Client: A tryptophan sits in a loop of the site on my target, a DUF192 domain-containing protein from Myxococcota. The target sequence is: MASEAPPSAPPVAPGTCPKDPGGEGKLAHVRVGFPDARGTPSVDAELVTTSTQIERGLMYRMTMAEDAGMLFRLSERKEHTFWMHNTCLSLDMLFVEDDGLIVGVVERAAPLTDTIRSVGCPSKWVLEVNAGWARRHGVEPGQRLTIPSEARR

My starting minibinder, 71 residues long, is: MNYIKDEKLLKFMKMMVEIFIKATKKNEEMIKLRKKFLKAAKKKDALKALRIYEQMLKIYQEYVKEKKKEQ

A model of the two together, with the target as the first chain:
């Protein structure tokens, strides 16, 4: 009997998420708009910019509000790699050029998986949202999102 | 999700490549790919190493799939 990889695992039970070692400080919030998407939604995103912050990402989080997310500001324009190491939420990932162009979407990344994920294109930003958010709002590669000026400082 | 910096990515891939080699009983193609992978990794060329890693992963996954069919 073959073990089938899809569909994604359900959300993790509380006792299975690795313990948070602590040390996360308070993060700034920015609002990311989607002018090309159905209903012109927006995301209240925590902004991560330092090496420590981006390597931690959404690790250890057990919940995230429906229209919340995390915006990664990356120092180099190149093809970036991400994984779900120590990450207990299921997520969509939007890979974004500096001008706001969405160049790739990874949908429904399964929690606690070390699959190396990339979209084969250079990017300067990644926006992470709850799994299914992108599809619910008709968000797809080729659309532009709005990076607010405060995220660029 | 969290970002994988190049050093951590290379370290993880090196570990997995050795697992792939052992699991596929030193398949001739895998041995050739391992050599190319290690060369790219030594140069710290993480993206080139990743592309070779992906080829090796496909071979490993095919091997595991065929072994399950035999059971």
């Amino acid at each position: 009997m073959a073990s089938e990889a899809p569909p994604s695992a359900p959300p993790v039970a509380p006792g299975t998420c690795p313990k948070d070692p602590g040390g996360e400080g308070k993060l700034a919030h920015v609002r990311v708009g989607f002018p090309d998407a159905r209903g012109t939604p927006s995301v209240d995103a925590e902004l991560v910019t330092t090496s420590t912050q981006i390597e931690r990402g959404l690790m250890y989080r057990m919940t995230m509000a429906e229209d919340a997310g995390m915006l990664f500001r990356l120092s180099e324009r190149k093809e970036h790699t991400f994984w779900m190491h120590n990450t207990c939420l299921s997520l969509d990932m939007l890979f974004v050029e500096d001008d706001g162009l969405i160049v790739g979407v990874v949908e429904r990344a399964a929690p606690l998986t070390d699959t190396i994920r990339s979209v084969g294109c250079p990017s300067k930003w990644v926006l992470e949202v709850n799994a299914g958010w992108a599809r619910r709002h008709g968000v797809e590669p080729g659309q532009r999102l709005t990076i607010p000026s405060e995220a660029r400082r | 999700m969290n970002y994988i910096k190049d050093e951590k990515l290379l370290k993880f891939m090196k570990m997995m490549v050795e697992i792939f080699i052992k699991a596929t009983k030193k398949n001739e193609e895998m041995i050739k790919l391992r050599k190319k992978f290690l060369k790219a990794a030594k140069k710290k060329d993480a993206l080139k190493a990743l592309r070779i890693y992906e080829q090796m992963l496909k071979i490993y996954q095919e091997y595991v799939k065929e072994k399950k069919k035999e059971q």

Consultant: That is the target's Trp83. The binder's opening loop runs alongside it, and its first and third helices add contacts nearby. All structures and outcomes here are computed predictions, untested by experiment. Changed residues are always the binder's, and their contact partners the target's. Each candidate is compared with the parent sequence, the best design so far.

Client: Binder Ile4 touches the target's Thr81, Phe82, Trp83 and Ile116, and Leu50 touches Ile116. Does changing Ile4 to Leu and Leu50 to Met improve or spoil binding?

Consultant: It tends to spoil predicted binding. Leu4 keeps the same partners, Met50 shifts to Thr81, and binder Tyr3 gains a hydrogen bond to His80. Losing the third helix's leucine against hydrophobic Ile116 may be the cost, though neither change is isolated.

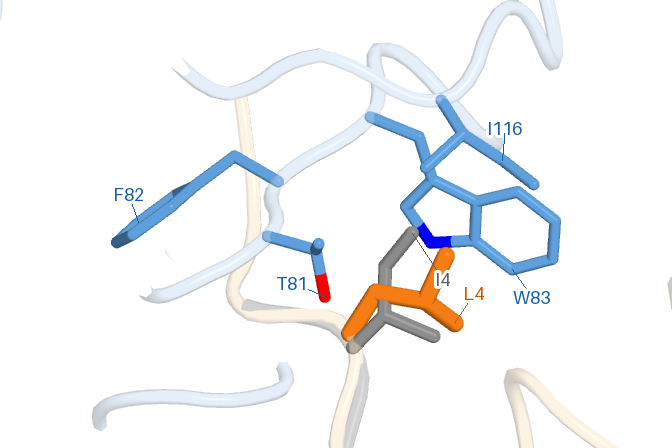
Ile4 to Leu beside target Thr81, Phe82, Trp83 and Ile116, with the old side chain gray, the new one orange and target residues blue. Throughout, dashed lines are the polar contacts of just the one model drawn; the discussion ignores those that don't recur across predictions.

Client: Tyr3 lies against Ile54, Leu74, His80 and Phe82, and Lys8 forms a salt bridge with Glu55. Where does Tyr3 to Glu with Lys8 to Arg land relative to the parent sequence?

Consultant: Below it, as modelled. Glu3 hydrogen-bonds to His80 but loses Leu74 and the backbone bond to Ile54. Arg8 leaves Glu55 for Trp83 and His85. A carboxylate probably suits tyrosine's largely hydrophobic niche poorly, and the lost bridge may also matter.

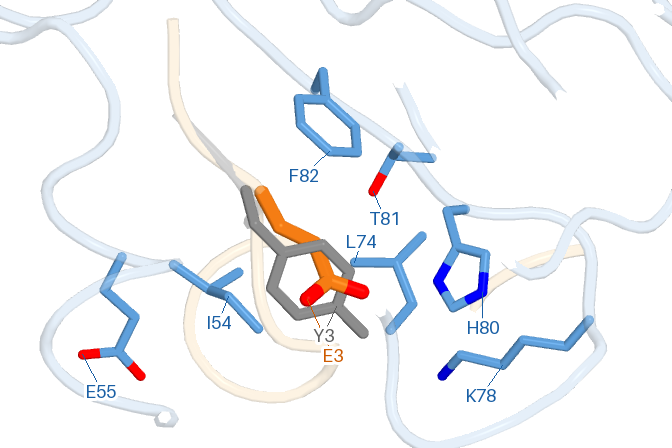
Tyr3 to Glu among target Ile54, Leu74, His80 and Phe82.

Client: Met1 nestles among Phe82, Trp83, Met84, Met93, Arg117 and Glu128, while Leu9 touches Thr81 and Ile116. With Met1 to Phe and Leu9 to Tyr, does the binder hold on as well?

Consultant: No, it is predicted to hold on far less well. No reliable pose emerges, so crowding by the two rings is only a guess.

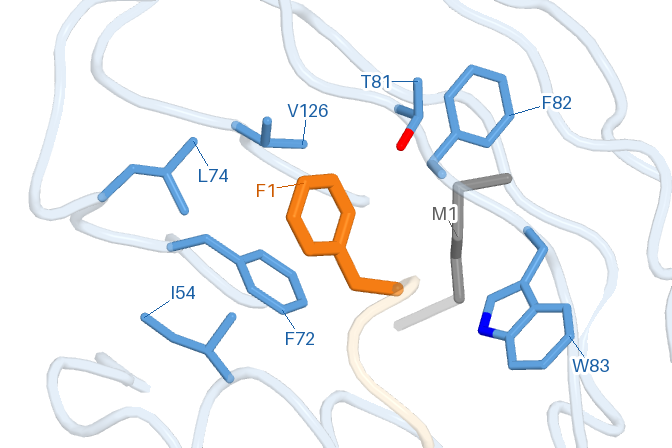
Met1 to Phe with target Ile54, Phe72, Leu74, Phe82 and Trp83.

Client: Ile4 hydrogen-bonds through its backbone to Thr81, Lys5 pairs with Glu55, and Glu70 has no lasting partner. Do Ile4 to Leu, Lys5 to Pro and Glu70 to Lys make the binder stick better?

Consultant: Yes, predicted binding improves, and all three enter the parent sequence. Leu4 keeps the Thr81 bonds but leaves Phe82, Pro5 touches Glu55 without a salt bridge, and Lys70 stays clear. Binder Tyr3 gains a hydrogen bond to His80. Proline may steady the loop, but the credit cannot be divided.

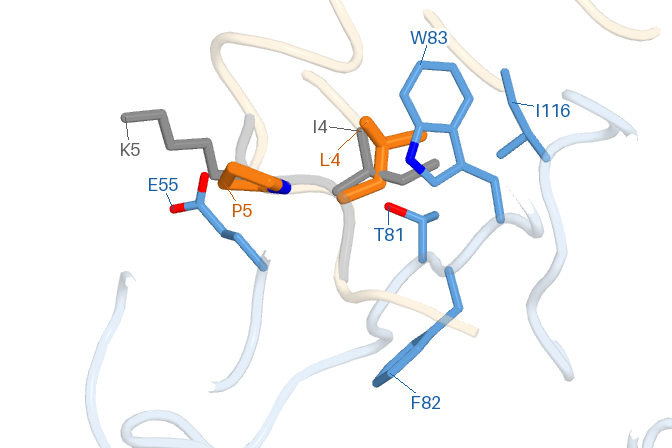
Ile4 to Leu and Lys5 to Pro near target Glu55, Thr81, Trp83 and Ile116.

Client: Leu4 now touches Thr81, Trp83 and Ile116, and Leu9 touches Ile116. Is the candidate with Leu4 to Lys and Leu9 to Phe a stronger binder?

Consultant: No, it is expected to be far weaker, and its placement is uncertain. Charge and extra bulk could both disturb the hydrophobic cluster around the target's Ile116.

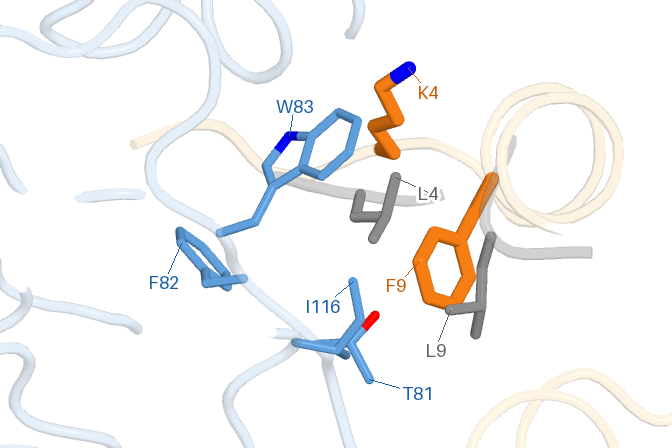
Leu4 to Lys and Leu9 to Phe near target Thr81, Trp83 and Ile116.

Client: Tyr3 reaches Leu74 and Phe82, while Leu4 meets Trp83 and Ile116. Does Tyr3 to Val with Leu4 to Asn help or harm binding?

Consultant: It harms predicted binding greatly, leaving no trustworthy arrangement to inspect. A shorter side chain next to a polar one plausibly removes too much hydrophobic surface from the loop.

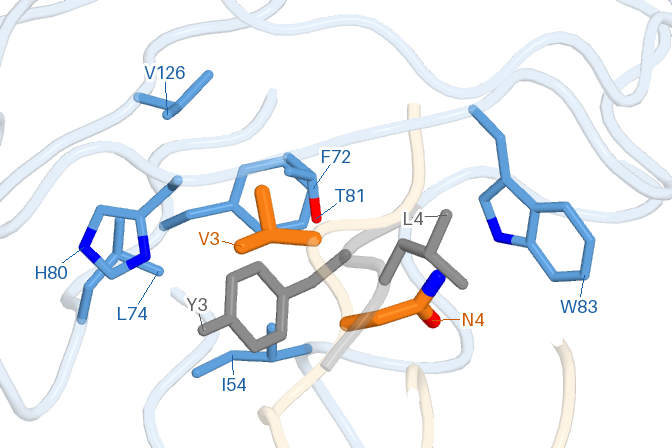
Tyr3 to Val and Leu4 to Asn with target Ile54, Leu74, His80 and Trp83.

Client: In the first helix, Asp6 forms a salt bridge with Lys78, and Leu9 rests on Ile116. Where does Asp6 to Asn with Leu9 to Phe land?

Consultant: Far below the parent sequence in the predictions, without a dependable pose. Asparagine lacks the bridging charge, and phenylalanine may fit badly; either could be responsible.

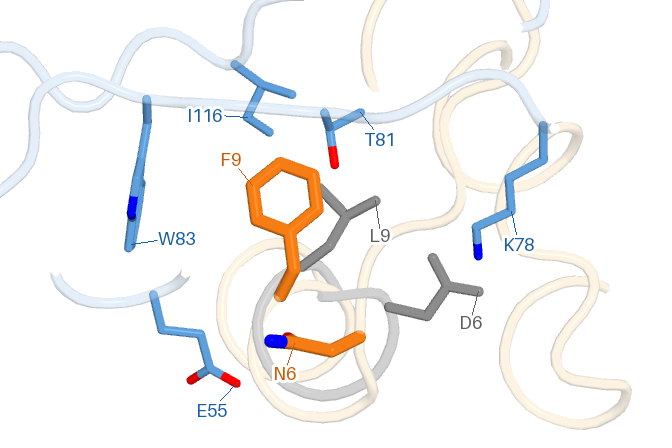
Asp6 to Asn and Leu9 to Phe, laid onto the earlier design's pose, near target Lys78, Thr81 and Ile116.

Client: In the third helix, Leu47 leans on Glu79, and Arg51 forms a salt bridge with it. Does the binder hold on as well with Leu47 to Tyr and Arg51 to Met?

Consultant: No, its computed hold is weaker. Tyr47 still touches Glu79, but Met51 finds no regular partner, so the missing charge pair is a likely cause.

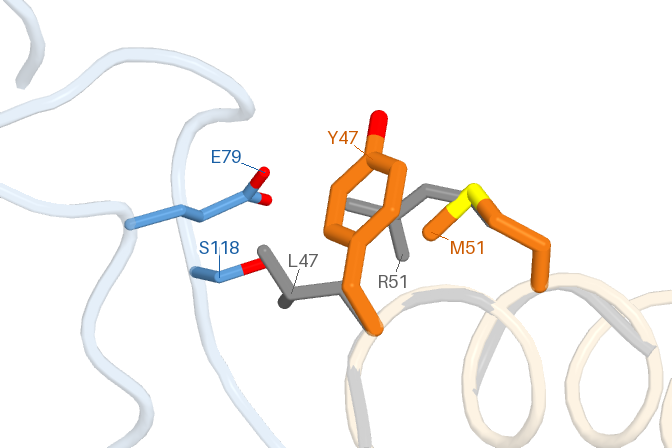
Leu47 to Tyr and Arg51 to Met beside target Glu79 and Ser118.

Client: Pro5 touches Glu55, and Arg51 pairs with Glu79. Do Pro5 to Arg and Arg51 to Lys make it stick better?

Consultant: No, modelled binding is worse. Arg5 gains a salt bridge to Glu55, but Lys51 loses Glu79, and binder Leu4 no longer packs against Thr81. Proline's rigidity or arginine's reach at position 51 may be worth more than the new bridge.

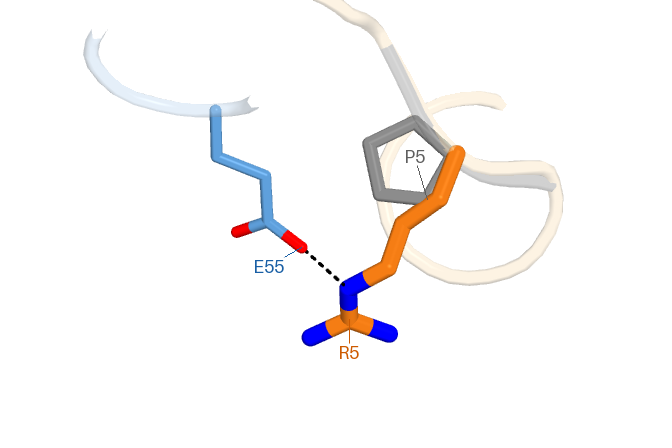
Pro5 to Arg beside target Glu55.

Client: Leu4 and Leu9 both touch Ile116. Does changing Leu4 to Met and Leu9 to Met give a stronger binder?

Consultant: No, a far weaker one by prediction, with no credible placement. Both positions stay hydrophobic, which suggests that shape or flexibility also matters.

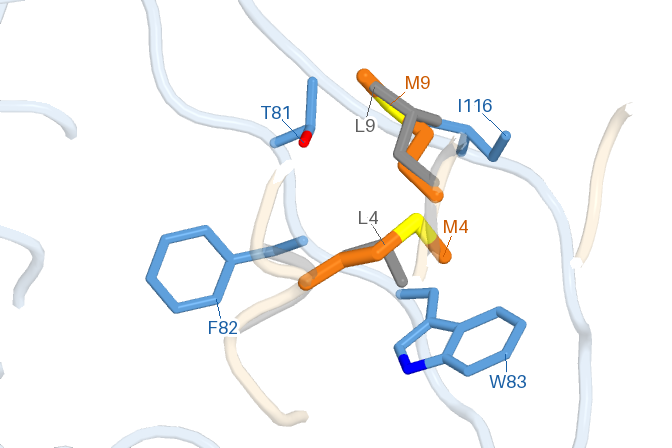
Leu4 to Met and Leu9 to Met near target Thr81, Trp83 and Ile116.

Client: Tyr3 touches Ile54 and Phe82 and hydrogen-bonds to His80, and Leu4 lies against Trp83. Does Tyr3 to Leu with Leu4 to Val improve or spoil binding?

Consultant: It is predicted to spoil it badly. The pose is too uncertain to read, but the two smaller side chains may leave the site underfilled.

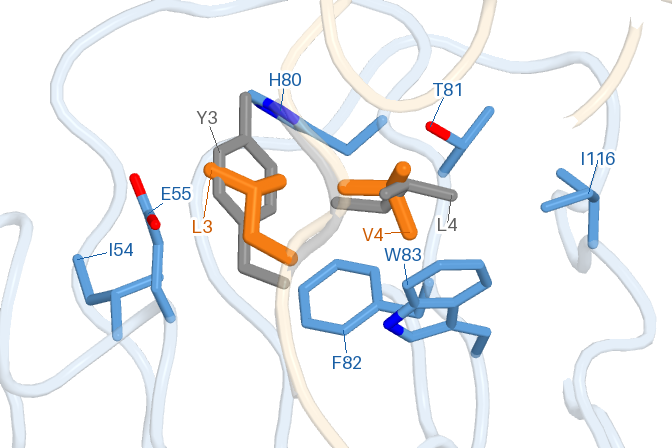
Tyr3 to Leu and Leu4 to Val among target Ile54, His80, Phe82 and Trp83.

Client: Leu4 and Phe12 share Trp83 and Ile116, and Phe12 also meets Asp114. Where does Leu4 to His with Phe12 to Met fall?

Consultant: Far below the parent sequence, as computed, and it cannot be placed reliably. Adding a polar ring and removing a hydrophobic one probably weakens the cover over that patch.

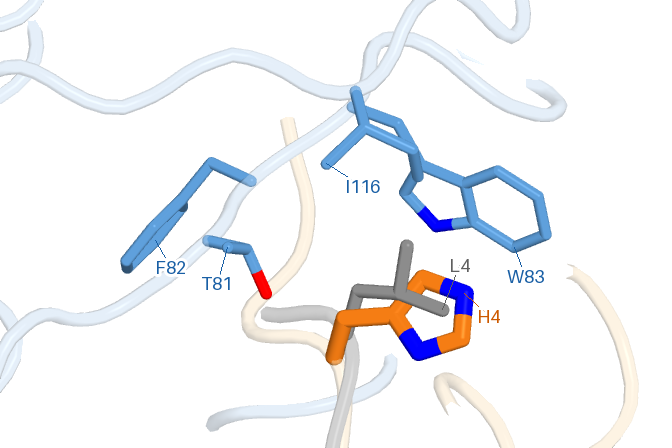
Leu4 to His beside target Thr81, Phe82, Trp83 and Ile116.

Client: Met13 touches Ile116, and Leu47 touches Glu79. After Met13 to Thr and Leu47 to Met, does the binder hold on as well?

Consultant: Yes, and even better in the predictions, so both join the parent sequence. Met47 reaches Thr81 as well as Glu79, while Thr13 only grazes Ile116. Binder Tyr53 loses its packing against Ile116, and Leu4 against Thr81. Methionine's reach may help, but these contacts do not clearly explain the gain.

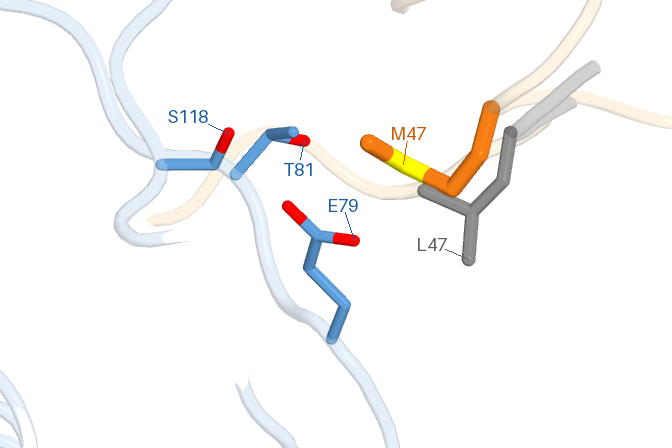
Leu47 to Met near target Glu79, Thr81 and Ser118.

Client: In this parent sequence, Met1 touches only Trp83, and Glu7 has no consistent contact. Do Met1 to Gly and Glu7 to Asp make it stick better?

Consultant: Yes, predicted binding improves greatly, and both are carried forward. Gly1 makes backbone hydrogen bonds to Leu58 and Glu128, binder Leu4 packs against Thr81 again, and Asp7 remains off the interface. Without a side chain, the chain's tip may settle more easily, though glycine is not tested alone.

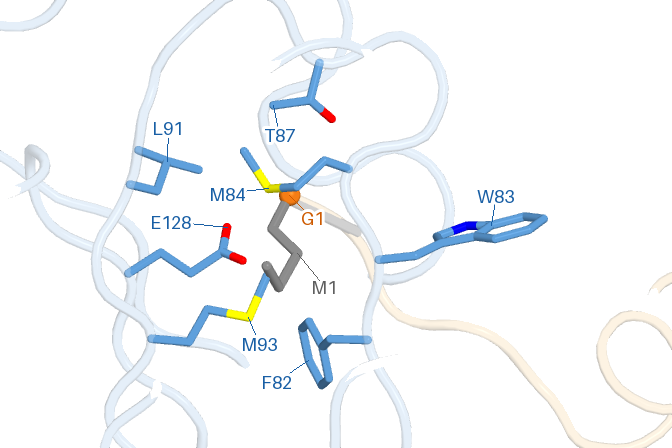
Met1 to Gly among target Phe82, Trp83, Met84, Met93 and Glu128.

Client: Tyr3 touches Ile54, Leu74, His80 and Phe82, and Leu4 touches Thr81, Trp83 and Ile116. Is the candidate with Tyr3 to Leu and Leu4 to Met stronger?

Consultant: No, it is predicted to be weaker. Met4 keeps its partners, but Leu3 misses Leu74. Binder Asn2 loses its hydrogen bond to Thr87, and Leu9 its contact with Thr81. Tyrosine's longer reach probably fills the niche better.

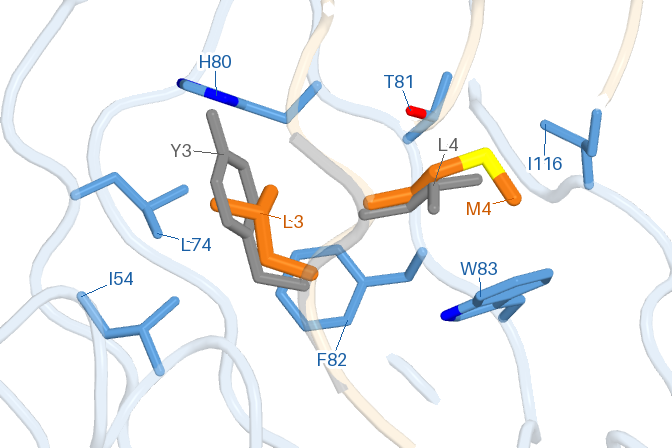
Tyr3 to Leu and Leu4 to Met among target Ile54, Leu74, Phe82 and Trp83.

Client: Gly1 bonds to Leu58 and Glu128, and Leu4 to Thr81. Does Gly1 to Met with Leu4 to Ile improve or spoil binding?

Consultant: It spoils modelled binding severely. Those bonds survive, Met1 regains its broad starting contacts, and Ile4 adds Phe82, though binder Leu9 leaves Thr81. The contacts hardly explain the drop; fitting methionine in may strain the loop.

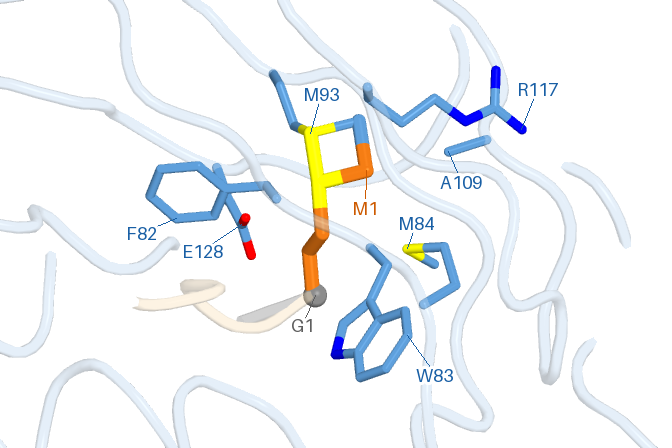
Gly1 to Met among target Phe82, Trp83, Met84, Met93, Arg117 and Glu128.

Client: Gly1 has its bonds to Leu58 and Glu128, and Leu50 rests on Ile116. Where does Gly1 to Leu with Leu50 to Trp land?

Consultant: Far below the parent sequence, by prediction. Leu1 loses both bonds and moves to Glu55, Met59, Trp83 and His85, while Trp50 keeps Ile116 and adds Ser118. The displaced tip is a plausible cause, though tryptophan's bulk may contribute.

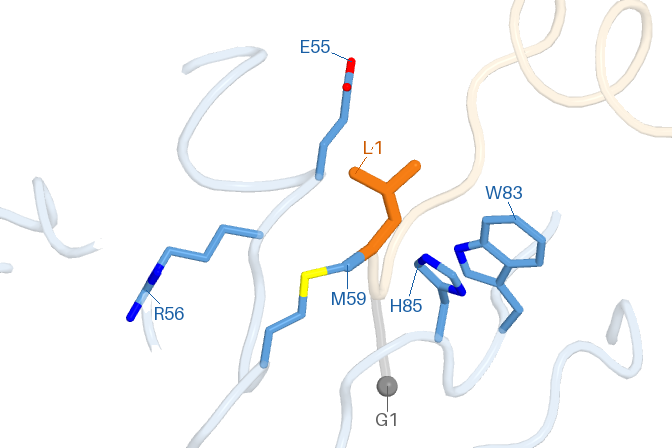
Gly1 to Leu, with the old binder laid onto the new pose, near target Glu55, Met59, Trp83 and His85.

Client: Which design comes out best overall?

Consultant: The one carrying Met1 to Gly, Ile4 to Leu, Lys5 to Pro, Glu7 to Asp, Met13 to Thr, Leu47 to Met and Glu70 to Lys. It is predicted to bind far better than the start, with a confidently modelled interface. Its sequence is: GNYLPDDKLLKFTKMMVEIFIKATKKNEEMIKLRKKFLKAAKKKDAMKALRIYEQMLKIYQEYVKEKKKKQ

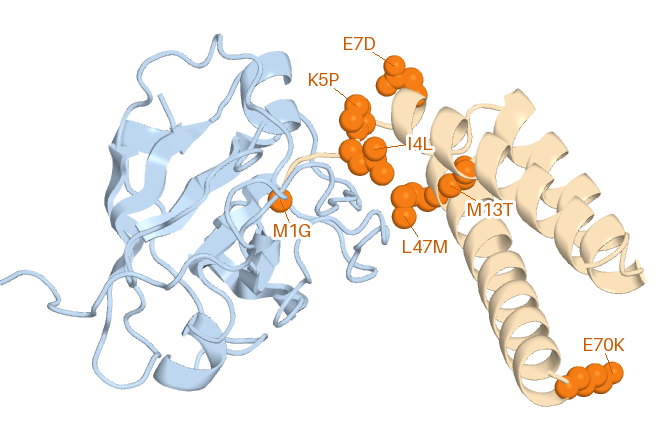
The whole final complex, with the target pale blue, the binder pale orange and side chains that differ from the start as orange spheres.

Client: What does this target want from a binder?

Consultant: The predictions favor an opening loop held by backbone hydrogen bonds: tiny Gly1 to the target's Leu58 and Glu128, polar Asn2 to Trp83, aromatic Tyr3 to Ile54, and Leu4 to Thr81, followed by rigid Pro5. They favor hydrophobic binder residues Leu4, Leu9, Phe12 and Leu50 around the target's Ile116, with Met47 against Glu79 and Thr81. Salt bridges join binder Asp6, Lys8 and Arg51 to target Lys78, Glu55 and Glu79, respectively.

Since the changes come in groups, the cautions are inferences: avoid bulk at binder position 1, smaller residues at 3, polar ones at 4, aromatic rings at 9, and losing arginine at 51. Extra contacts alone do not ensure better predicted binding.